Fitting a minibinder to a Sphingomonas DUF2147 protein

The surface that this minibinder covers on its target, a DUF2147 domain-containing protein from Sphingomonas, consists mostly of β-strands. One part is hydrophobic, with phenylalanines and isoleucines gathered around a short loop. The adjoining strands are more polar, presenting threonines, a histidine, an aspartate and several basic side chains. The binder has 94 residues arranged in four helices. All structures and outcomes described here are computed predictions, with no binding measurements behind them.

Target sequence: MRLTACAIALSLVSAAMAHAAVQAAQPVAGRWMTQNKKAVVQIEPCGRGRMCGRIVKLLPAADYGKTVDERNNDPKQRGRPLVGLPLLLDFTDGGDRWHGNLYDPQSGDTYTATLDRYADGSLKVRGCFFIICKTQRWPKAE

Starting binder sequence: MSEREKKIEELKEKMKELMELPEGSAELMAEIKQLFAEILGGDGGISAEELAAIMKELLEENPEFPEDGDDLTAEEQQRNIDSFLEFLEEKAEQ

In the starting design, binder residues including M15, M19, F36, M55, L59 and F84 surround the target's hydrophobic stretch, F129 to I132. The binder loop between helices 3 and 4 hydrogen-bonds to the backbone of target C133, while binder D68, D71 and E76 meet a basic patch formed by target R97, K124 and R126. Each design below is made from the running best, initially this one, and compared with it. Substitutions always refer to the binder.

Design 1. M19A shortens a helix 1 methionine that rests against target I132. The predicted verdict on M19A is improved binding, and it is carried forward. A19 still touches I132, and its backbone now hydrogen-bonds to target K134. The smaller side chain may let the end of the helix settle closer to the target strand.

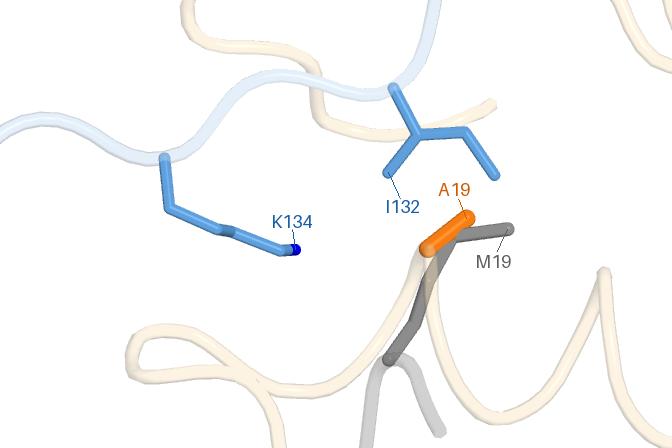
M19A beside target I132 and K134, with the old side chain in gray, the new one in orange and target residues in blue. Only one of the repeated predictions is pictured each time, with dashes for its possible hydrogen bonds; the text goes by what most predictions agree on, which may be fewer bonds.

Design 2. M29K places a positive charge in helix 2, where the methionine contacts target F129. With M29K in place, predicted binding falls, so the running best stands. K29 keeps the F129 contact and adds a salt bridge to target D109 and a hydrogen bond to target Y111. Elsewhere, binder A19 loses its bond to target K134, and binder F36 leaves F129. These losses may outweigh the attractive local chemistry.

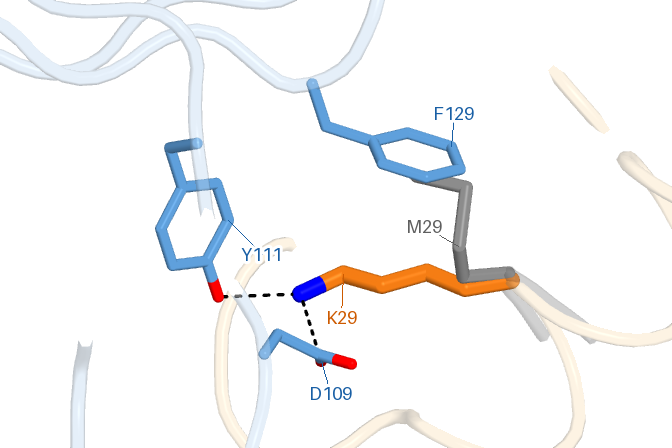
M29K with target D109, Y111 and F129, the old binder overlaid on the new pose.

Design 3. L59A+F87I alters a helix 3 leucine lying against target F130 and I131 and a helix 4 phenylalanine lying against target F129. In the model, the change seems to hurt greatly, and it is discarded. A59 retains only I131, and I87 merely grazes target T110. Thinner cover over the hydrophobic stretch is the likely cause, although the cost cannot be divided between the substitutions.

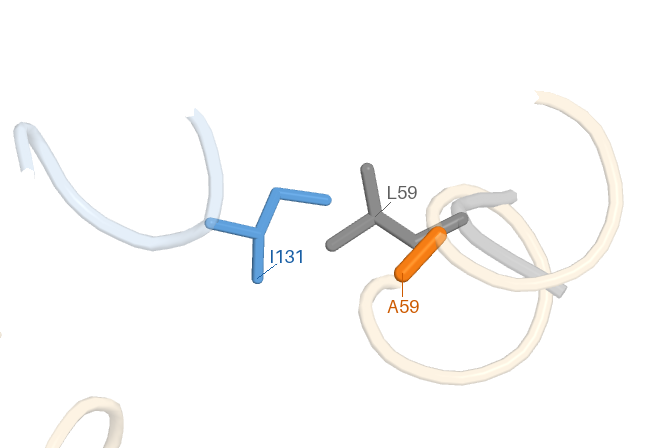
L59A with target I131, the old binder overlaid on the new pose.

Design 4. P66V replaces a loop proline that has no lasting contact with the target. Per the model, binding after P66V moves upward, and this design becomes the running best. V66 sits against target C133, while binder M15 gains target I131 and binder L18 gains target F129. Removing the proline ring plausibly frees the loop to fit along the target strand.

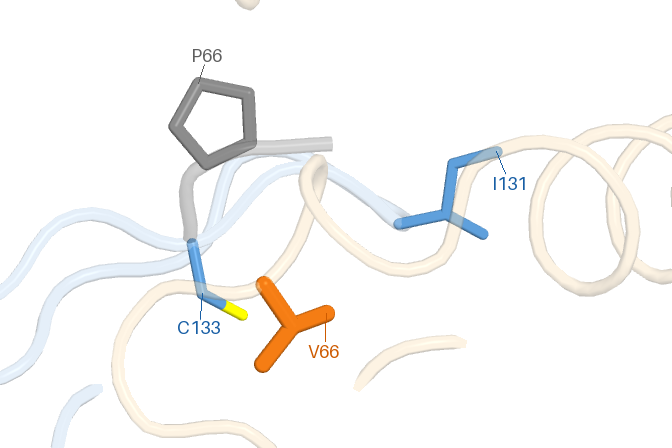
P66V with target I131 and C133, the old binder overlaid on the new pose.

Design 5. M29K+M55A replaces one methionine that now touches target Y111 and F129 and another, in helix 3, that touches target F130. The computed verdict is improved binding, and both substitutions are kept. K29 again pairs with target D109, bonds to Y111 and contacts F129, while A55 still reaches F130. Binder L58 gains target I131, and binder D70 forms a salt bridge with target K124. The contrast with design 2 suggests that the value of the lysine depends on its surroundings, which now include both V66 and A55.

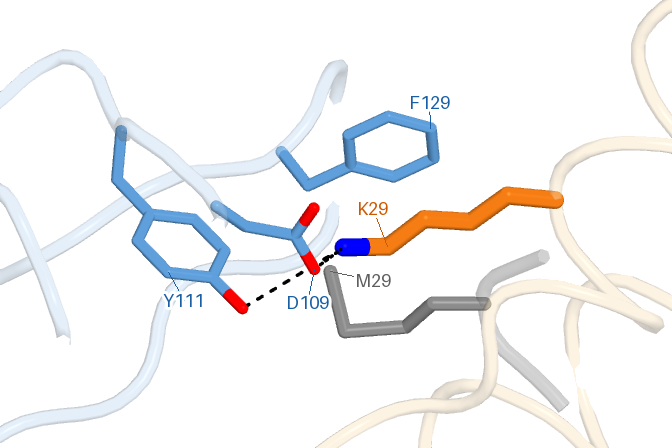
M29K with target D109, Y111 and F129.

Design 6. E67P changes a loop glutamate that pairs backbone to backbone with target C133, touches target K134 and bonds to the backbone of target T135. With E67P in place, modelled binding falls, and E67 stays. P67 simply leans on C133. Proline has no amide hydrogen and restricts backbone geometry, which probably makes it a poor partner for a strand edge.

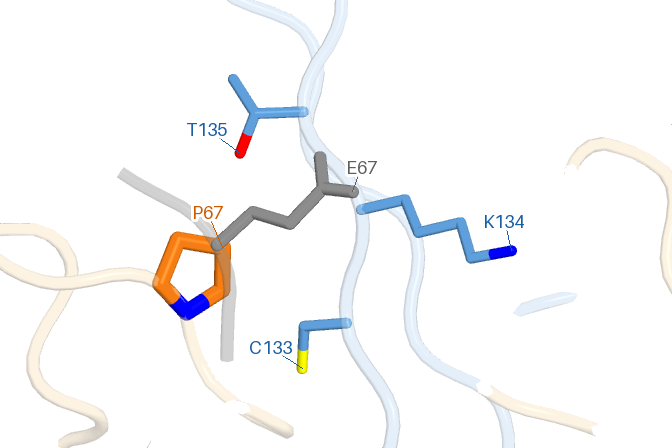
E67P with target C133, K134 and T135.

Design 7. L85I exchanges a helix 4 leucine, which makes no consistent target contact, for its isomer. The change seems to hurt predicted binding severely and is dropped. I85 only brushes target F130, but the salt bridge from binder D70 to target K124 and the hydrogen bond from binder E76 to target H99 disappear as other polar contacts form. A β-branched side chain may disturb the helix or its packing within the binder, shifting the interface indirectly.

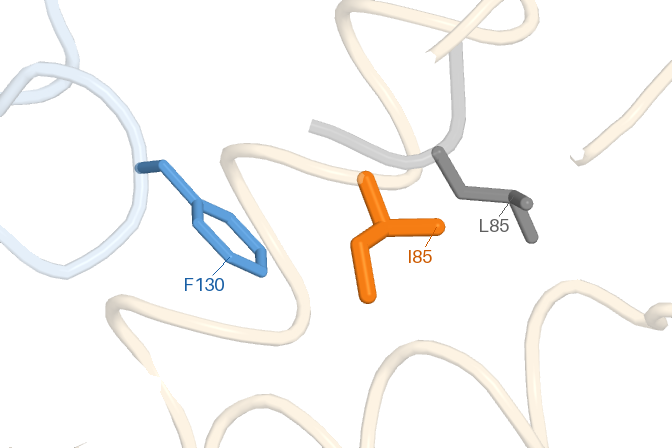
L85I with target F130.

Design 8. L18F enlarges a helix 1 leucine in contact with target F129 and I132. Relative to the running best, computed binding moves downward, so L18 remains. F18 keeps both contacts and reaches target Y111, while binder K29 loses its hydrogen bond to that tyrosine. The ring may be crowding a site that the lysine already serves.

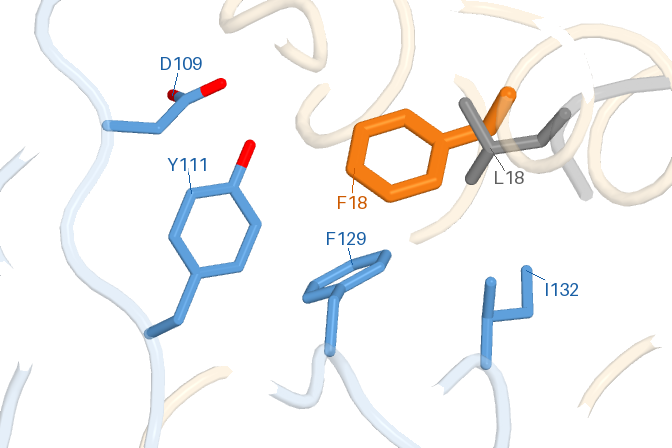
L18F with target D109, Y111, F129 and I132.

Design 9. K29L+D71I replaces the lysine that engages target D109, Y111 and F129, and a loop aspartate whose backbone bonds to target R97. The predicted verdict is reduced binding, and neither substitution is kept. I71 preserves the backbone bond, whereas L29 holds only F129. Losing the lysine's polar contacts is a reasonable explanation, though removing a negative charge near the basic patch could also matter.

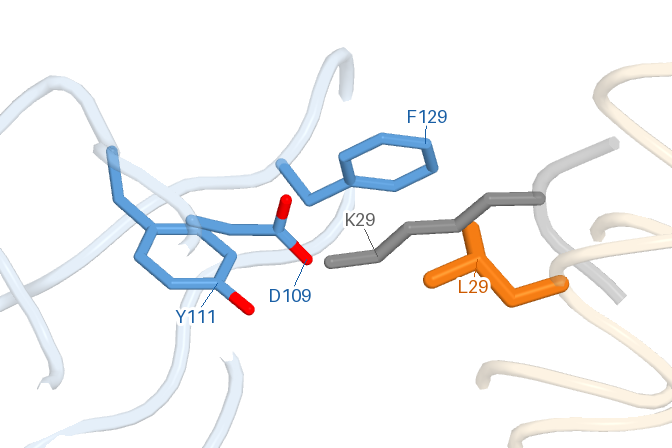
K29L with target D109, Y111 and F129.

Design 10. K29F+E76W+R79I changes the same lysine and two helix 4 residues. Binder E76 pairs with target R97 and contacts target H99 and T114, and binder R79 lies against H99. With these substitutions in place, predicted binding falls sharply, and the design is set aside. The model finds no reliable placement for the binder, so new contacts cannot be described. Exchanging three charged interface residues for hydrophobic ones may remove interactions that orient it.

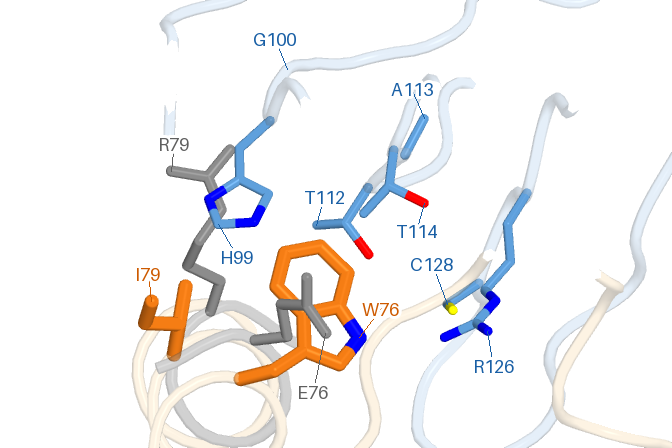
E76W and R79I overlaid on the earlier design's pose, near target residues including H99, T112, T114 and R126.

Design 11. K6Q+K91Q neutralizes lysines in helix 1 and near the C-terminus, neither in regular contact with the target. In the prediction, the change seems to hurt, and both lysines stay. The glutamines also make no lasting contact. Binder D71 loses its bond to target R97 and binder L72 leaves target R126, but the contacts do not explain how these substitutions act.

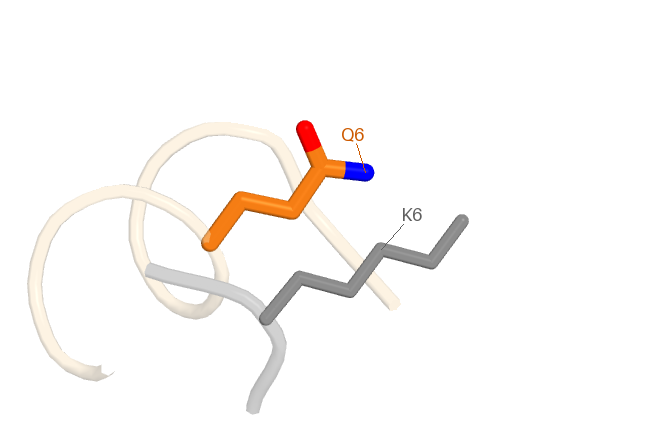
K6Q, with no target residue near enough to be drawn.

Design 12. I81Y introduces an aromatic ring at a helix 4 position that has no stable target contact in the running best. Per the model, binding moves neither clearly up nor down, and I81 is retained. Y81 reaches target F130 and I131, so additional hydrophobic contact does not necessarily make a better design.

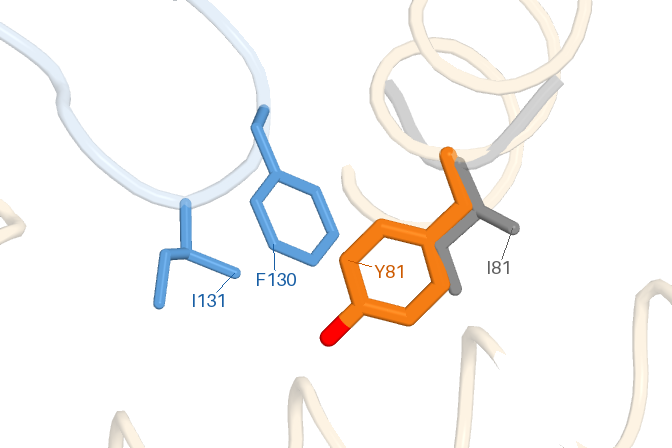
I81Y with target F130 and I131.

Design 13. E50D+V66I+D71E makes three conservative substitutions. E50 in helix 3 has no persistent target contact, V66 touches target C133, and the D71 backbone bonds to target R97. The modelled verdict is improved binding, and all three pass into the running best. Each new residue behaves much like its predecessor. However, binder D68 gains a salt bridge to target R126 and a hydrogen bond to target T135, and binder E75 meets target H99. A subtle reseating of the loop may be responsible, but no single substitution can be credited.

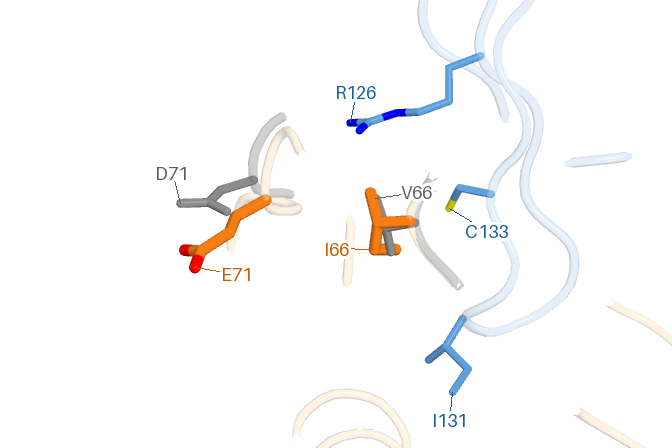
V66I and D71E with target R126, I131 and C133.

Design 14. A19D+D70Y+R79L alters three regions. A19 contacts target I132 and K134; D70 pairs with target R97 and K124 and bonds through its backbone to target R126; R79 touches target H99 and bonds to the backbone of target G100. With this set in place, computed binding falls, leaving the running best unchanged. D19 adds a salt bridge to K134, but Y70 only rests against R97 and R126, and L79 scarcely reaches target T112. The polar interactions lost probably outweigh the one gained.

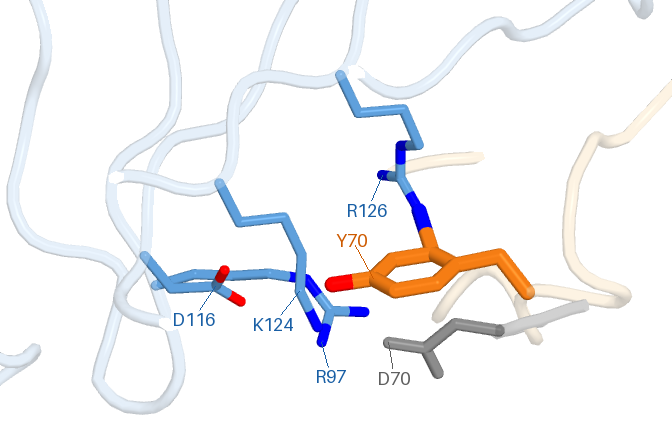
D70Y with target R97, D116, K124 and R126.

Design 15. K29W+L59I+E93S replaces the lysine at target D109, Y111 and F129, a leucine on target I131, and a glutamate near the chain end that skims target N73. The change seems to hurt modelled binding badly and is not kept. W29 lies against target F129 and I132 without the lysine's polar bonds, I59 keeps I131, and S93 has no regular partner. Binder L18 and A19 lose hydrophobic contacts, so the tryptophan may displace helix 1, though its effect is not isolated.

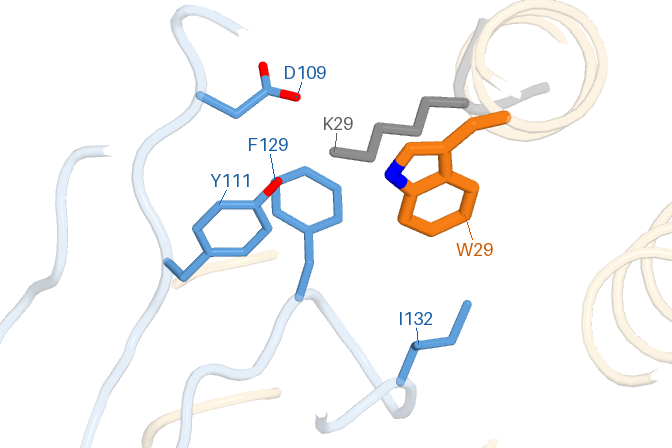
K29W with target D109, Y111, F129 and I132.

Design 16. R79Y+N80L changes neighbors in helix 4. R79 engages target H99 and G100, while N80 touches target C128 and hydrogen-bonds to target T112 and the backbone of target F130. Predicted binding moves far below the running best, and the pair is discarded. Y79 contacts H99 and T112, and L80 contacts T112 and C128, but the hydrogen bonds are gone. Packing alone appears unable to replace them on this polar surface.

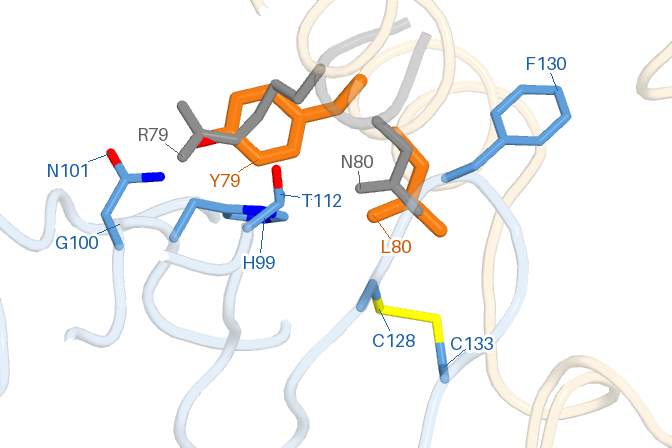
R79Y and N80L with target residues including H99, G100, T112, C128 and F130.

Design 17. R79E reverses the charge of the arginine that lies on target H99 and bonds to the backbone of target G100. The predicted verdict is greatly reduced binding, so R79 stays. E79 touches only target T112, and salt bridges from binder D68 to target R126 and from binder D70 to target R97 are lost. Glutamate is shorter and cannot donate a hydrogen bond as arginine does, which may loosen both helix 4 and the preceding loop.

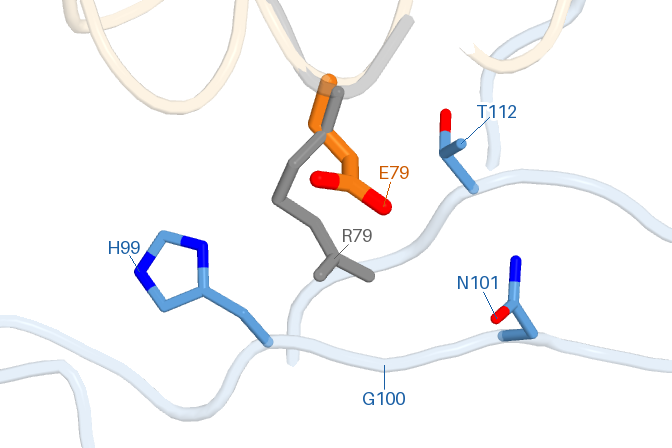
R79E with target H99, G100, N101 and T112.

The overall best is design 13, which differs from the start by M19A+M29K+E50D+M55A+P66I+D71E. It is predicted to bind far better than the starting design, and its interface is modelled with confidence.

Final binder sequence: MSEREKKIEELKEKMKELAELPEGSAELKAEIKQLFAEILGGDGGISAEDLAAIAKELLEENPEFIEDGDELTAEEQQRNIDSFLEFLEEKAEQ

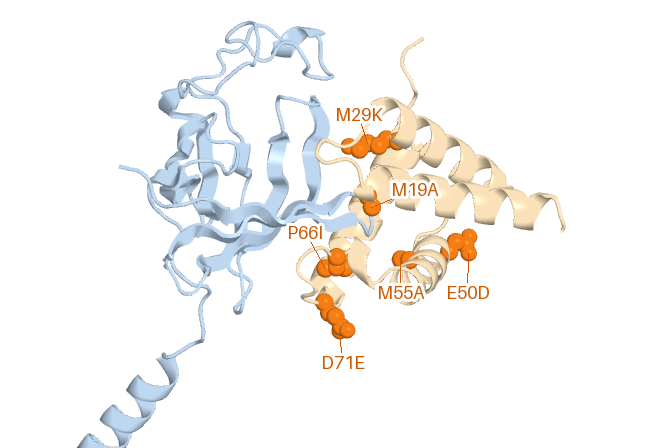
The final complex, with the target in pale blue, the binder in pale orange and side chains that differ from the start as orange spheres.

Against this target, the predictions favor close hydrophobic cover over target F129 to I132, supplied by binder M15, L18, F36, L58, L59, F65, F84 and F87, with small alanines at 19 and 55. Along target C133, they favor valine or isoleucine at binder position 66 and a backbone free to hydrogen-bond at 67. On the polar surface, the preferred design sets acidic D68, D70 and E76 against target R97, K124 and R126. It also keeps hydrogen-bond donors at R79 and N80 and, in the final context, a lysine at 29 facing target D109 and Y111.

The predictions disfavor proline at binder positions 66 and 67, phenylalanine at 18, isoleucine at 85 and glutamate at 79. On the less direct evidence of combined substitutions, they also disfavor shrinking L59 and F87 together, neutralizing K6 and K91 together, and trading the polar side chains at 29, 70, 76, 79 and 80 for hydrophobic or aromatic ones.